Client: Which surface of the target does this binder cover?

Consultant: A patch of strands and adjoining loop on a DUF4183 domain-containing protein from Paenibacillus alvei. The 64-residue minibinder lays two helices across it. The structures and the changes in binding all come from computation, with no measurement to confirm them.

Client: The target sequence is: MRDSNGVIHVTARPWDIAITFGYPPGGDKTISVDDVFPPSGCTLIFPTPPLPTHPPEQVLKAETFQYITKSDGIKTTYTNDDTLMQYESSVIVDPATVSYTNLFINGMIQPPITYKVFTGVLIIDSIPEKGVPITLQFIRILQTGQG
The starting binder is: SHYEEDMRRVRRLRRLVRELDRNIEELIRMLEEGDASNDEIMRTIREIQSLERQIMEVIEQLNQ

Co-folded model of the target and the binder:
């Protein structure tokens, strides 16, 4: 019985505005060598900038693990006692120790506003049908040089 | 009467839902502030789950 939040802000992005502006039609004009940009003699004054060296793009490693349980058709608060050990479920870790979480109920990803995670506790705002799997996935993105 | 009994059940259901909401808010407060013991947190979770069972019982009675 929770109402949606009250205020919705809609803002236009700057590139959306630029997309709607057309260029003026091309004019016919004569261009001399002196009109080129930069002037032809400027190559000696404007040395070719060094090409940027692109370091190899770095793919950061991530650890993933998940808390796995099933709905009993009644409760909205889940704890470490609800782990399904046959699926190698983790405990519910402190969310401050991971980069982000995903919650899946019956394989469907849930919006983050619909649940809260604390150490050892998961609170959802729905009652899934009895037997429906619930998976709380934890993703920890590792920094370079952390191992 | 059947109608009067159902109205008593609806009133009980409303009380249970209010109590459930209060306990969930208290649980969230305790977990956010971190000032409650583990025993106090688990007691509140058990109370929430007890209220949820009672709510389901009343709903089942209304559907009979």
């Amino acid at each position: 019985m929770r109402d949606s939040n009250g205020v919705i802000h809609v803002t236009a992005r700057p590139w959306d505005i630029a997309i709607t502006f057309g260029y003026p039609p091309g004019g016919d004009k004569t261009i001399s060598v002196d009109d080129v940009f930069p002037p032809s003699g400027c190559t000696l004054i404007f040395p070719t900038p060094p090409l940027p060296t692109h370091p190899p793009e770095q793919v950061l490693k991530a650890e993933t693990f998940q808390y796995i349980t099933k709905s009993d058709g009644i409760k909205t608060t889940y704890t470490n006692d609800d782990t399904l050990m046959q699926y190698e479920s983790s405990v519910i870790v402190d969310p401050a120790t991971v980069s982000y979480t995903n919650l899946f109920i019956n394989g469907m990803i849930q919006p983050p506003i619909t649940y809260k995670v604390f150490t050892g506790v998961l609170i959802i705002d729905s009652i899934p049908e009895k037997g429906v799997p619930i998976t709380l996935q934890f993703i920890r993105i590792l920094q370079t040089g952390q191992g | 009467s059947h109608y009067e009994e159902d109205m008593r059940r609806v009133r009980r259901l409303r009380r249970l839902v209010r109590e459930l909401d209060r306990n969930i808010e208290e649980l969230i407060r305790m977990l956010e502030e971190g000032d409650a013991s583990n025993d106090e947190i688990m007691r509140t979770i058990r109370e929430i789950q007890s209220l949820e069972r009672q709510i389901m019982e009343v709903i089942e009675q209304l559907n009979q």
How do they meet?

Consultant: On binder helix 1, L27, I28, L31 and E32 cover the target's strand residues K116, F118, V121 and I123. On helix 2, I45 rests on target strand residues T77 and T79, while Q49, E52 and M56 meet the target loop at I74, K75 and T76.

Client: Binder L27 touches target I123, and I45 touches target T77 and T79. Do L27→F and I45→M make a better or a worse binder?

Consultant: A much worse one, by prediction. No reliable binding pose emerges. A bulky ring or a longer chain may fit poorly against the strands, but either mutation could be responsible. The starting design remains the current lead.

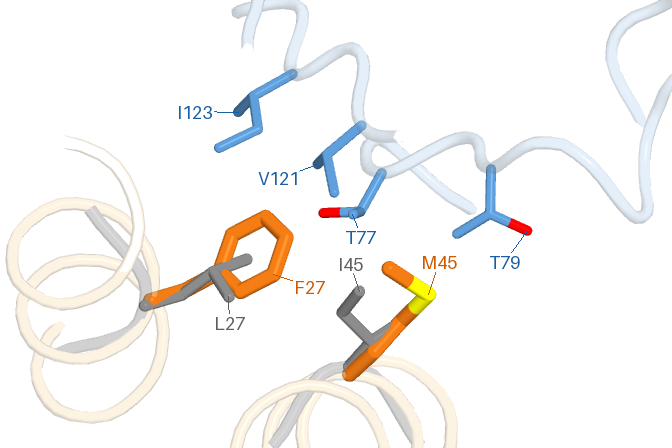
L27→F and I45→M are overlaid on the earlier pose, with old side chains gray, new ones orange, and target T77, T79, V121 and I123 blue. In every panel, a dashed line is a polar contact in that particular model; the text counts only contacts that most of the models share.

Client: Binder E32 lies against target F118. Does E32→K improve affinity when paired with I45→L, over the target threonines?

Consultant: No, predicted affinity drops sharply, and the binder's placement becomes uncertain. Leucine keeps the hydrophobicity but moves the branch point, so shape may matter, though the charge reversal could equally be the cause.

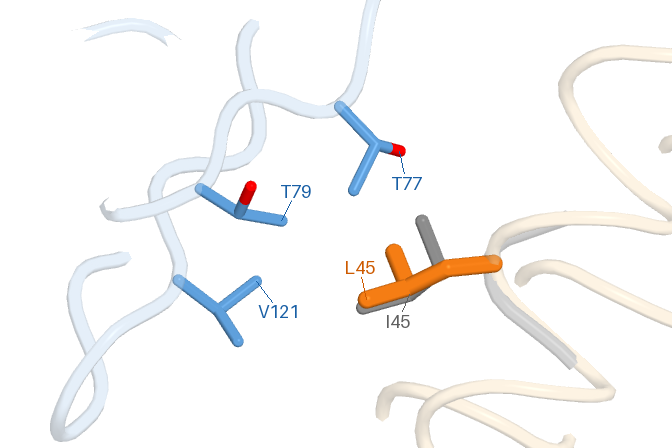
I45→L is overlaid on the earlier pose beside target T77, T79 and V121.

Client: On helix 1, E25 has no steady partner and I28 touches target K116. Is the candidate with E25→D and I28→Y a downgrade?

Consultant: Yes, a predicted downgrade. The pose shifts: Y28 reaches target K116, F118 and I123, and D25 forms a salt bridge with target R13. Binder Y3 and D6 also meet target F21, and M7 meets target I8. These additions don't explain the loss, though the larger ring may force a less favorable seating.

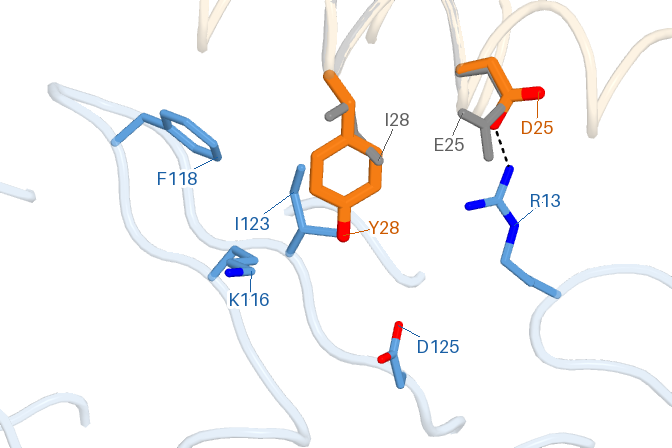
I28→Y and E25→D appear in the new pose near target R13, K116, F118 and I123.

Client: Binder R53 grazes target I74 from helix 2. Would you expect R53→I, with E32→M beside target F118, to help engagement?

Consultant: No, they should greatly hinder it, and no dependable pose is predicted. Both put hydrophobic groups near hydrophobic partners, so the original contacts offer no clear explanation.

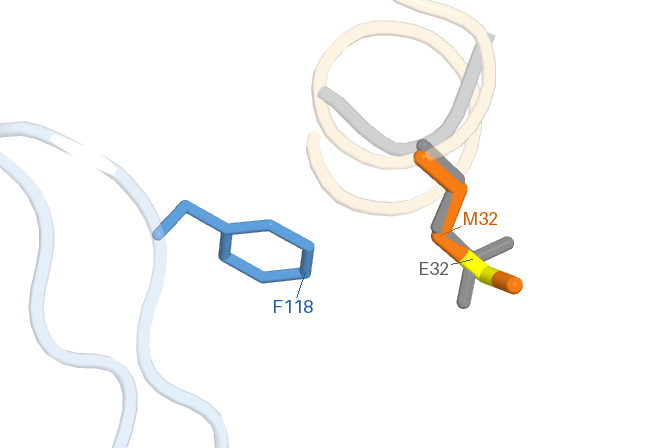
E32→M is overlaid on the earlier pose beside target F118.

Client: Binder L31 sits on target F118 and V121. E52 leans on target K75 and hydrogen bonds to T76, including its backbone. What do L31→I and E52→R do to affinity?

Consultant: They lower predicted affinity greatly, leaving no convincing pose. Arginine cannot accept hydrogen bonds as glutamate does and may repel target K75. Isoleucine's different branching could also contribute.

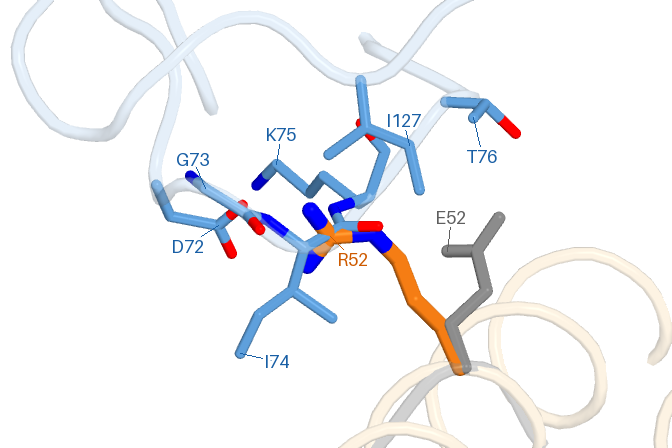
E52→R is overlaid on the earlier pose near target I74, K75 and T76.

Client: Binder V10, on helix 1, has no steady contact. Q49 touches target K75 and hydrogen bonds to the T77 backbone. Is the binder better or worse with V10→I and Q49→D?

Consultant: Better, as predicted, and this candidate becomes the current lead. The pose shifts, I10 still lacks a partner, and D49 only brushes target K75 and T77. The glutamine's hydrogen bond thus appears dispensable. A negative charge near K75 may help, but neither mutation can take sole credit.

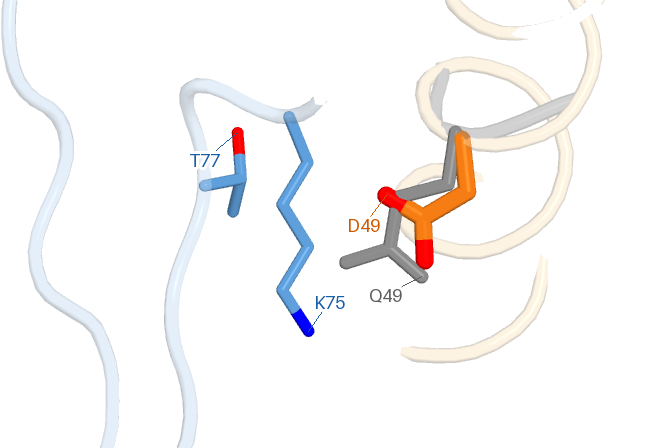
Q49→D is shown beside target K75 and T77.

Client: Binder E52 now lies on target K75 and T76, hydrogen bonds intact, and R53 skims target I74. Do E52→M and R53→Q improve affinity?

Consultant: No, computed affinity falls steeply, with no settled pose. Methionine has a similar reach to glutamate but no carboxylate, so losing the bonds to target T76 is a plausible cause.

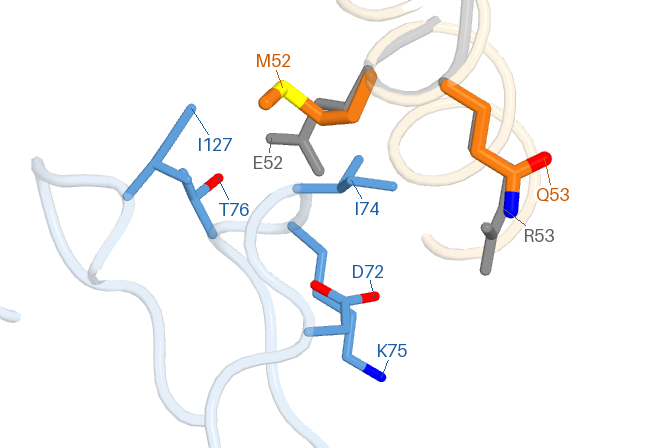
E52→M and R53→Q are overlaid on the earlier pose near target I74, K75 and T76.

Client: Binder I24, on helix 1, only brushes target T76, as R53 does target I74. Are I24→S and R53→L a downgrade from the current lead?

Consultant: No, a predicted upgrade, and both carry forward. S24 has no steady contact, and L53 lightly touches target I74. As the pose shifts, binder I28 loses packing against target I123, and M56 against target I74 and I127. Leucine may suit its hydrophobic neighbor, but the earlier candidate with isoleucine there fares poorly, and the contacts don't explain this gain.

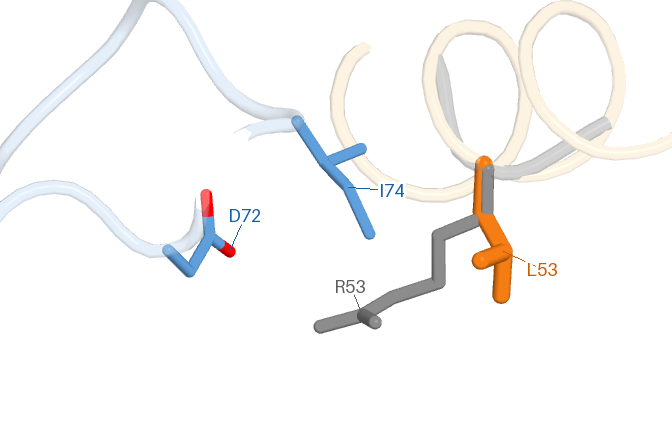
R53→L is shown beside target D72 and I74.

Client: Neither R12 on helix 1 nor E47 on helix 2 consistently touches the target. Would you expect R12→E and E47→R to help engagement?

Consultant: No, modelled engagement seems about the same, so the current lead stays. Neither new residue finds a partner, and the reversals cancel in net charge, which may explain why little changes.

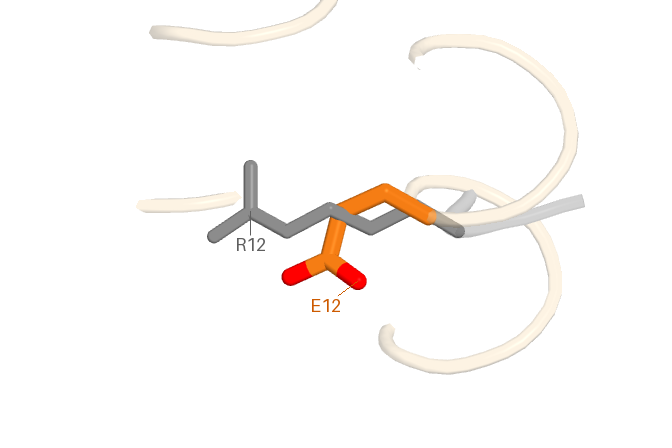
R12→E is shown with no target residue near enough to draw.

Client: Binder D49 skims target K75 and T77, and E52 bonds to target T76. Tell me what D49→R and E52→T do to affinity.

Consultant: They lower it greatly in the prediction, and the binder has no clear placement. Threonine is probably too short to reproduce glutamate's bonds. The pair also removes two negative charges near target K75 and adds a positive one.

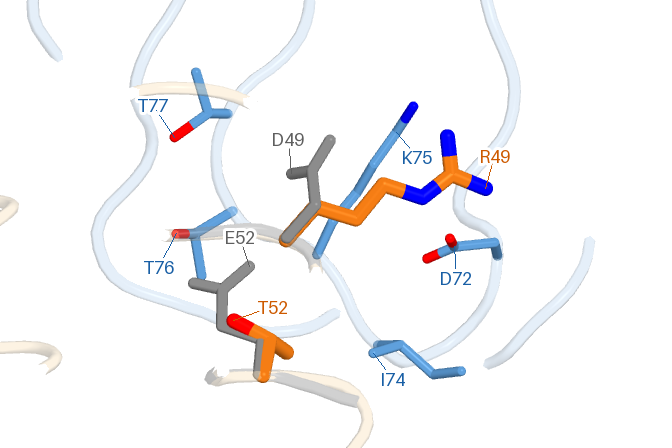
D49→R and E52→T are overlaid on the earlier pose near target K75, T76 and T77.

Client: Binder I45 rests on target T77 and T79, while M56 now just grazes target G73. Do I45→M and M56→I give a better or a worse binder?

Consultant: A far worse one is predicted, without a trustworthy pose. Every candidate replacing I45 has suffered, suggesting that its compact, beta-branched shape suits the threonines, although another mutation always accompanies it.

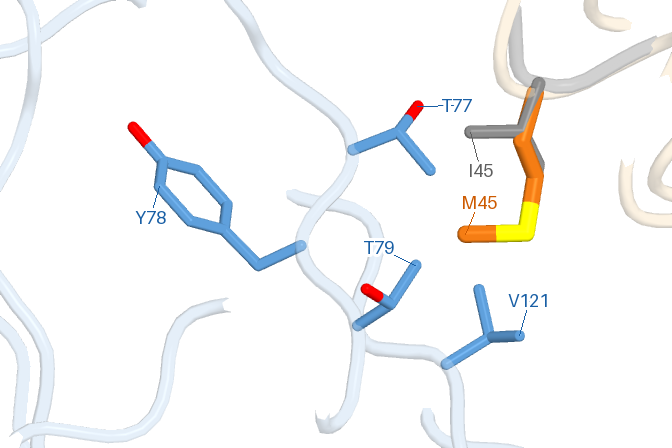
I45→M is overlaid on the earlier pose near target T77, Y78, T79 and V121.

Client: Binder E25 and, on helix 2, I59 both lack steady contacts. Do E25→D and I59→T improve affinity?

Consultant: Yes, predicted affinity improves, making this the current lead. Neither new residue holds a contact, but binder M56 regains its packing on target I74, so the effect may be indirect. D25 has no salt bridge here. Its presence also hints that tyrosine lies behind the earlier loss with I28→Y, though the backgrounds differ.

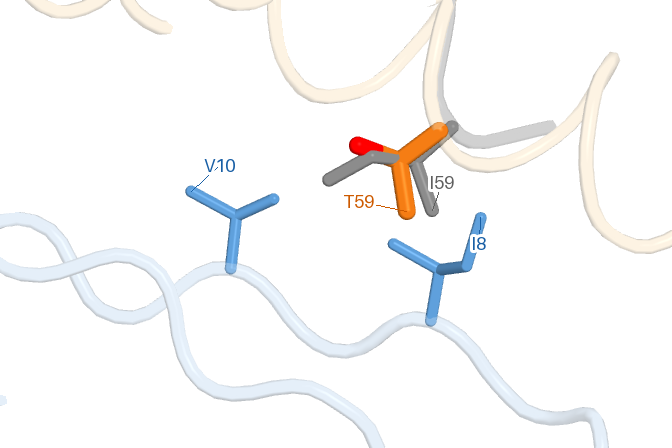
I59→T appears in the new pose with target I8 and V10.

Client: Binder L31 covers target F118 and V121, and E52 holds target T76. Should L31→I with E52→P count as a downgrade?

Consultant: Yes, a large predicted downgrade, with the pose unresolved. Proline removes the carboxylate and tends to disrupt helices. Both candidates with L31→I also change E52, so isoleucine's own effect is unknown.

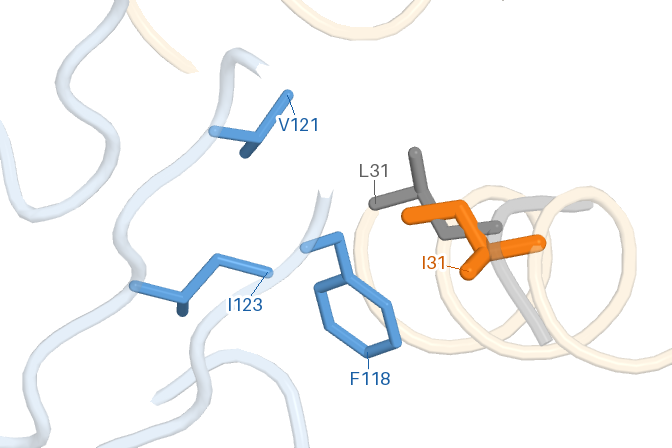
L31→I is overlaid on the earlier pose beside target F118, V121 and I123.

Client: Binder L27 meets target I123, next to L31 on target F118 and V121. Would you expect L27→N and L31→A to help engagement?

Consultant: No, they are expected to hinder it severely, and no firm pose appears. Polar asparagine and tiny alanine probably leave this hydrophobic patch poorly covered.

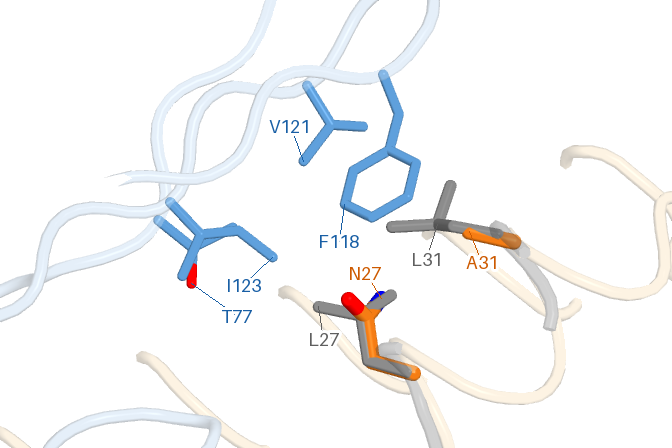
L27→N and L31→A are overlaid on the earlier pose near target F118, V121 and I123.

Client: Binder I48, on helix 2, lightly touches target T77. What does I48→V do to affinity alongside L31→F, over target F118 and V121?

Consultant: The pair lowers computed affinity greatly. Yet F31 still sits on target F118 and V121, and V48 still grazes T77, so the contacts don't explain it. The ring may fit less well than leucine, or valine may weaken the binder's own packing.

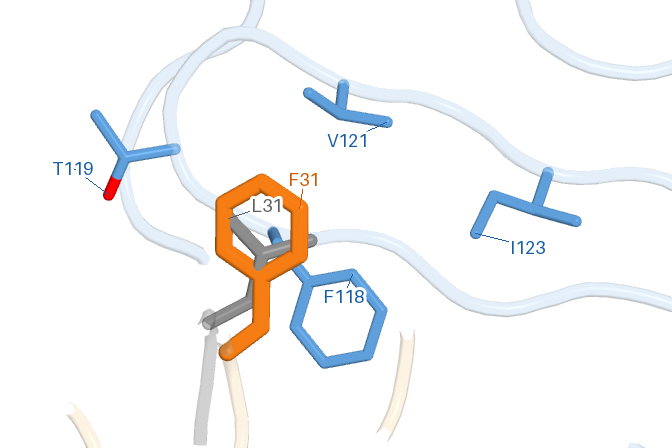
L31→F is shown beside target F118, T119, V121 and I123.

Client: Binder L27 touches target I123, and T59 has no steady partner. Is the binder better or worse with L27→F and T59→I?

Consultant: Far worse, by prediction, with no reliable pose. Earlier leads dock with I59, and both candidates containing F27 lose their pose, so crowding by the ring is the likelier cause.

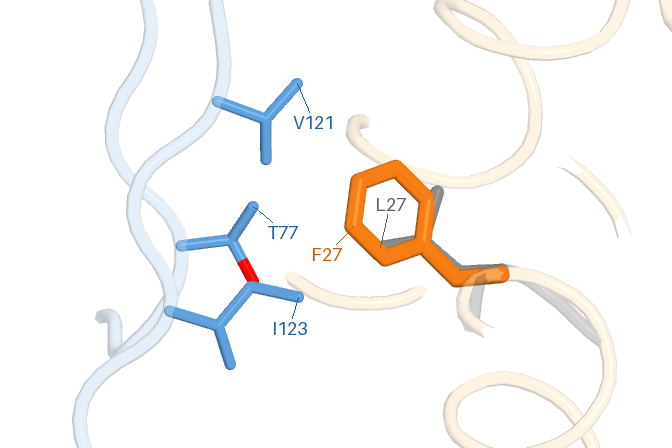
L27→F is overlaid on the earlier pose beside target T77, V121 and I123.

Client: Which design comes out best overall?

Consultant: The current lead, carrying V10→I, I24→S, E25→D, Q49→D, R53→L and I59→T. It is predicted to bind far better than the start, with a confidently modelled interface. Its sequence is: SHYEEDMRRIRRLRRLVRELDRNSDELIRMLEEGDASNDEIMRTIREIDSLELQIMEVTEQLNQ

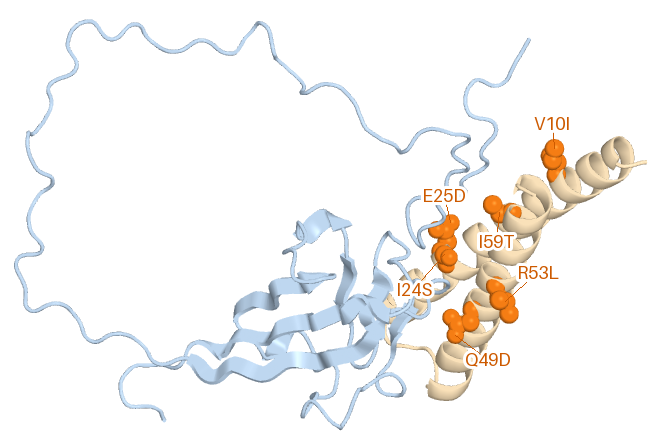
The final complex shows the target in pale blue and the binder in pale orange, with mutated side chains as orange spheres.

Client: What does this target want from a binder?

Consultant: The predictions favor medium-sized aliphatic side chains on the strands: binder L27 on target I123, L31 on target F118 and V121, and I45 on target T77 and T79. Binder I28 and E32 flank these, touching target K116 and F118 respectively.

At the loop, they favor glutamate at binder position 52, lying along target K75 and hydrogen bonding to T76. In the final design, hydrophobic L53 and M56 both rest on target I74, and aspartate appears to suit binder position 49.

They disfavor aromatic rings at binder positions 27, 28 and 31, small or polar replacements for the L27 and L31 pair, reshaping I45, losing the E52 carboxylate, and arginine at 49 or 52. Replacing E32 also accompanies large losses. Because mutations come in pairs, each preference is an inference. The predicted gains all keep the central contacts and alter residues at or beyond their edges.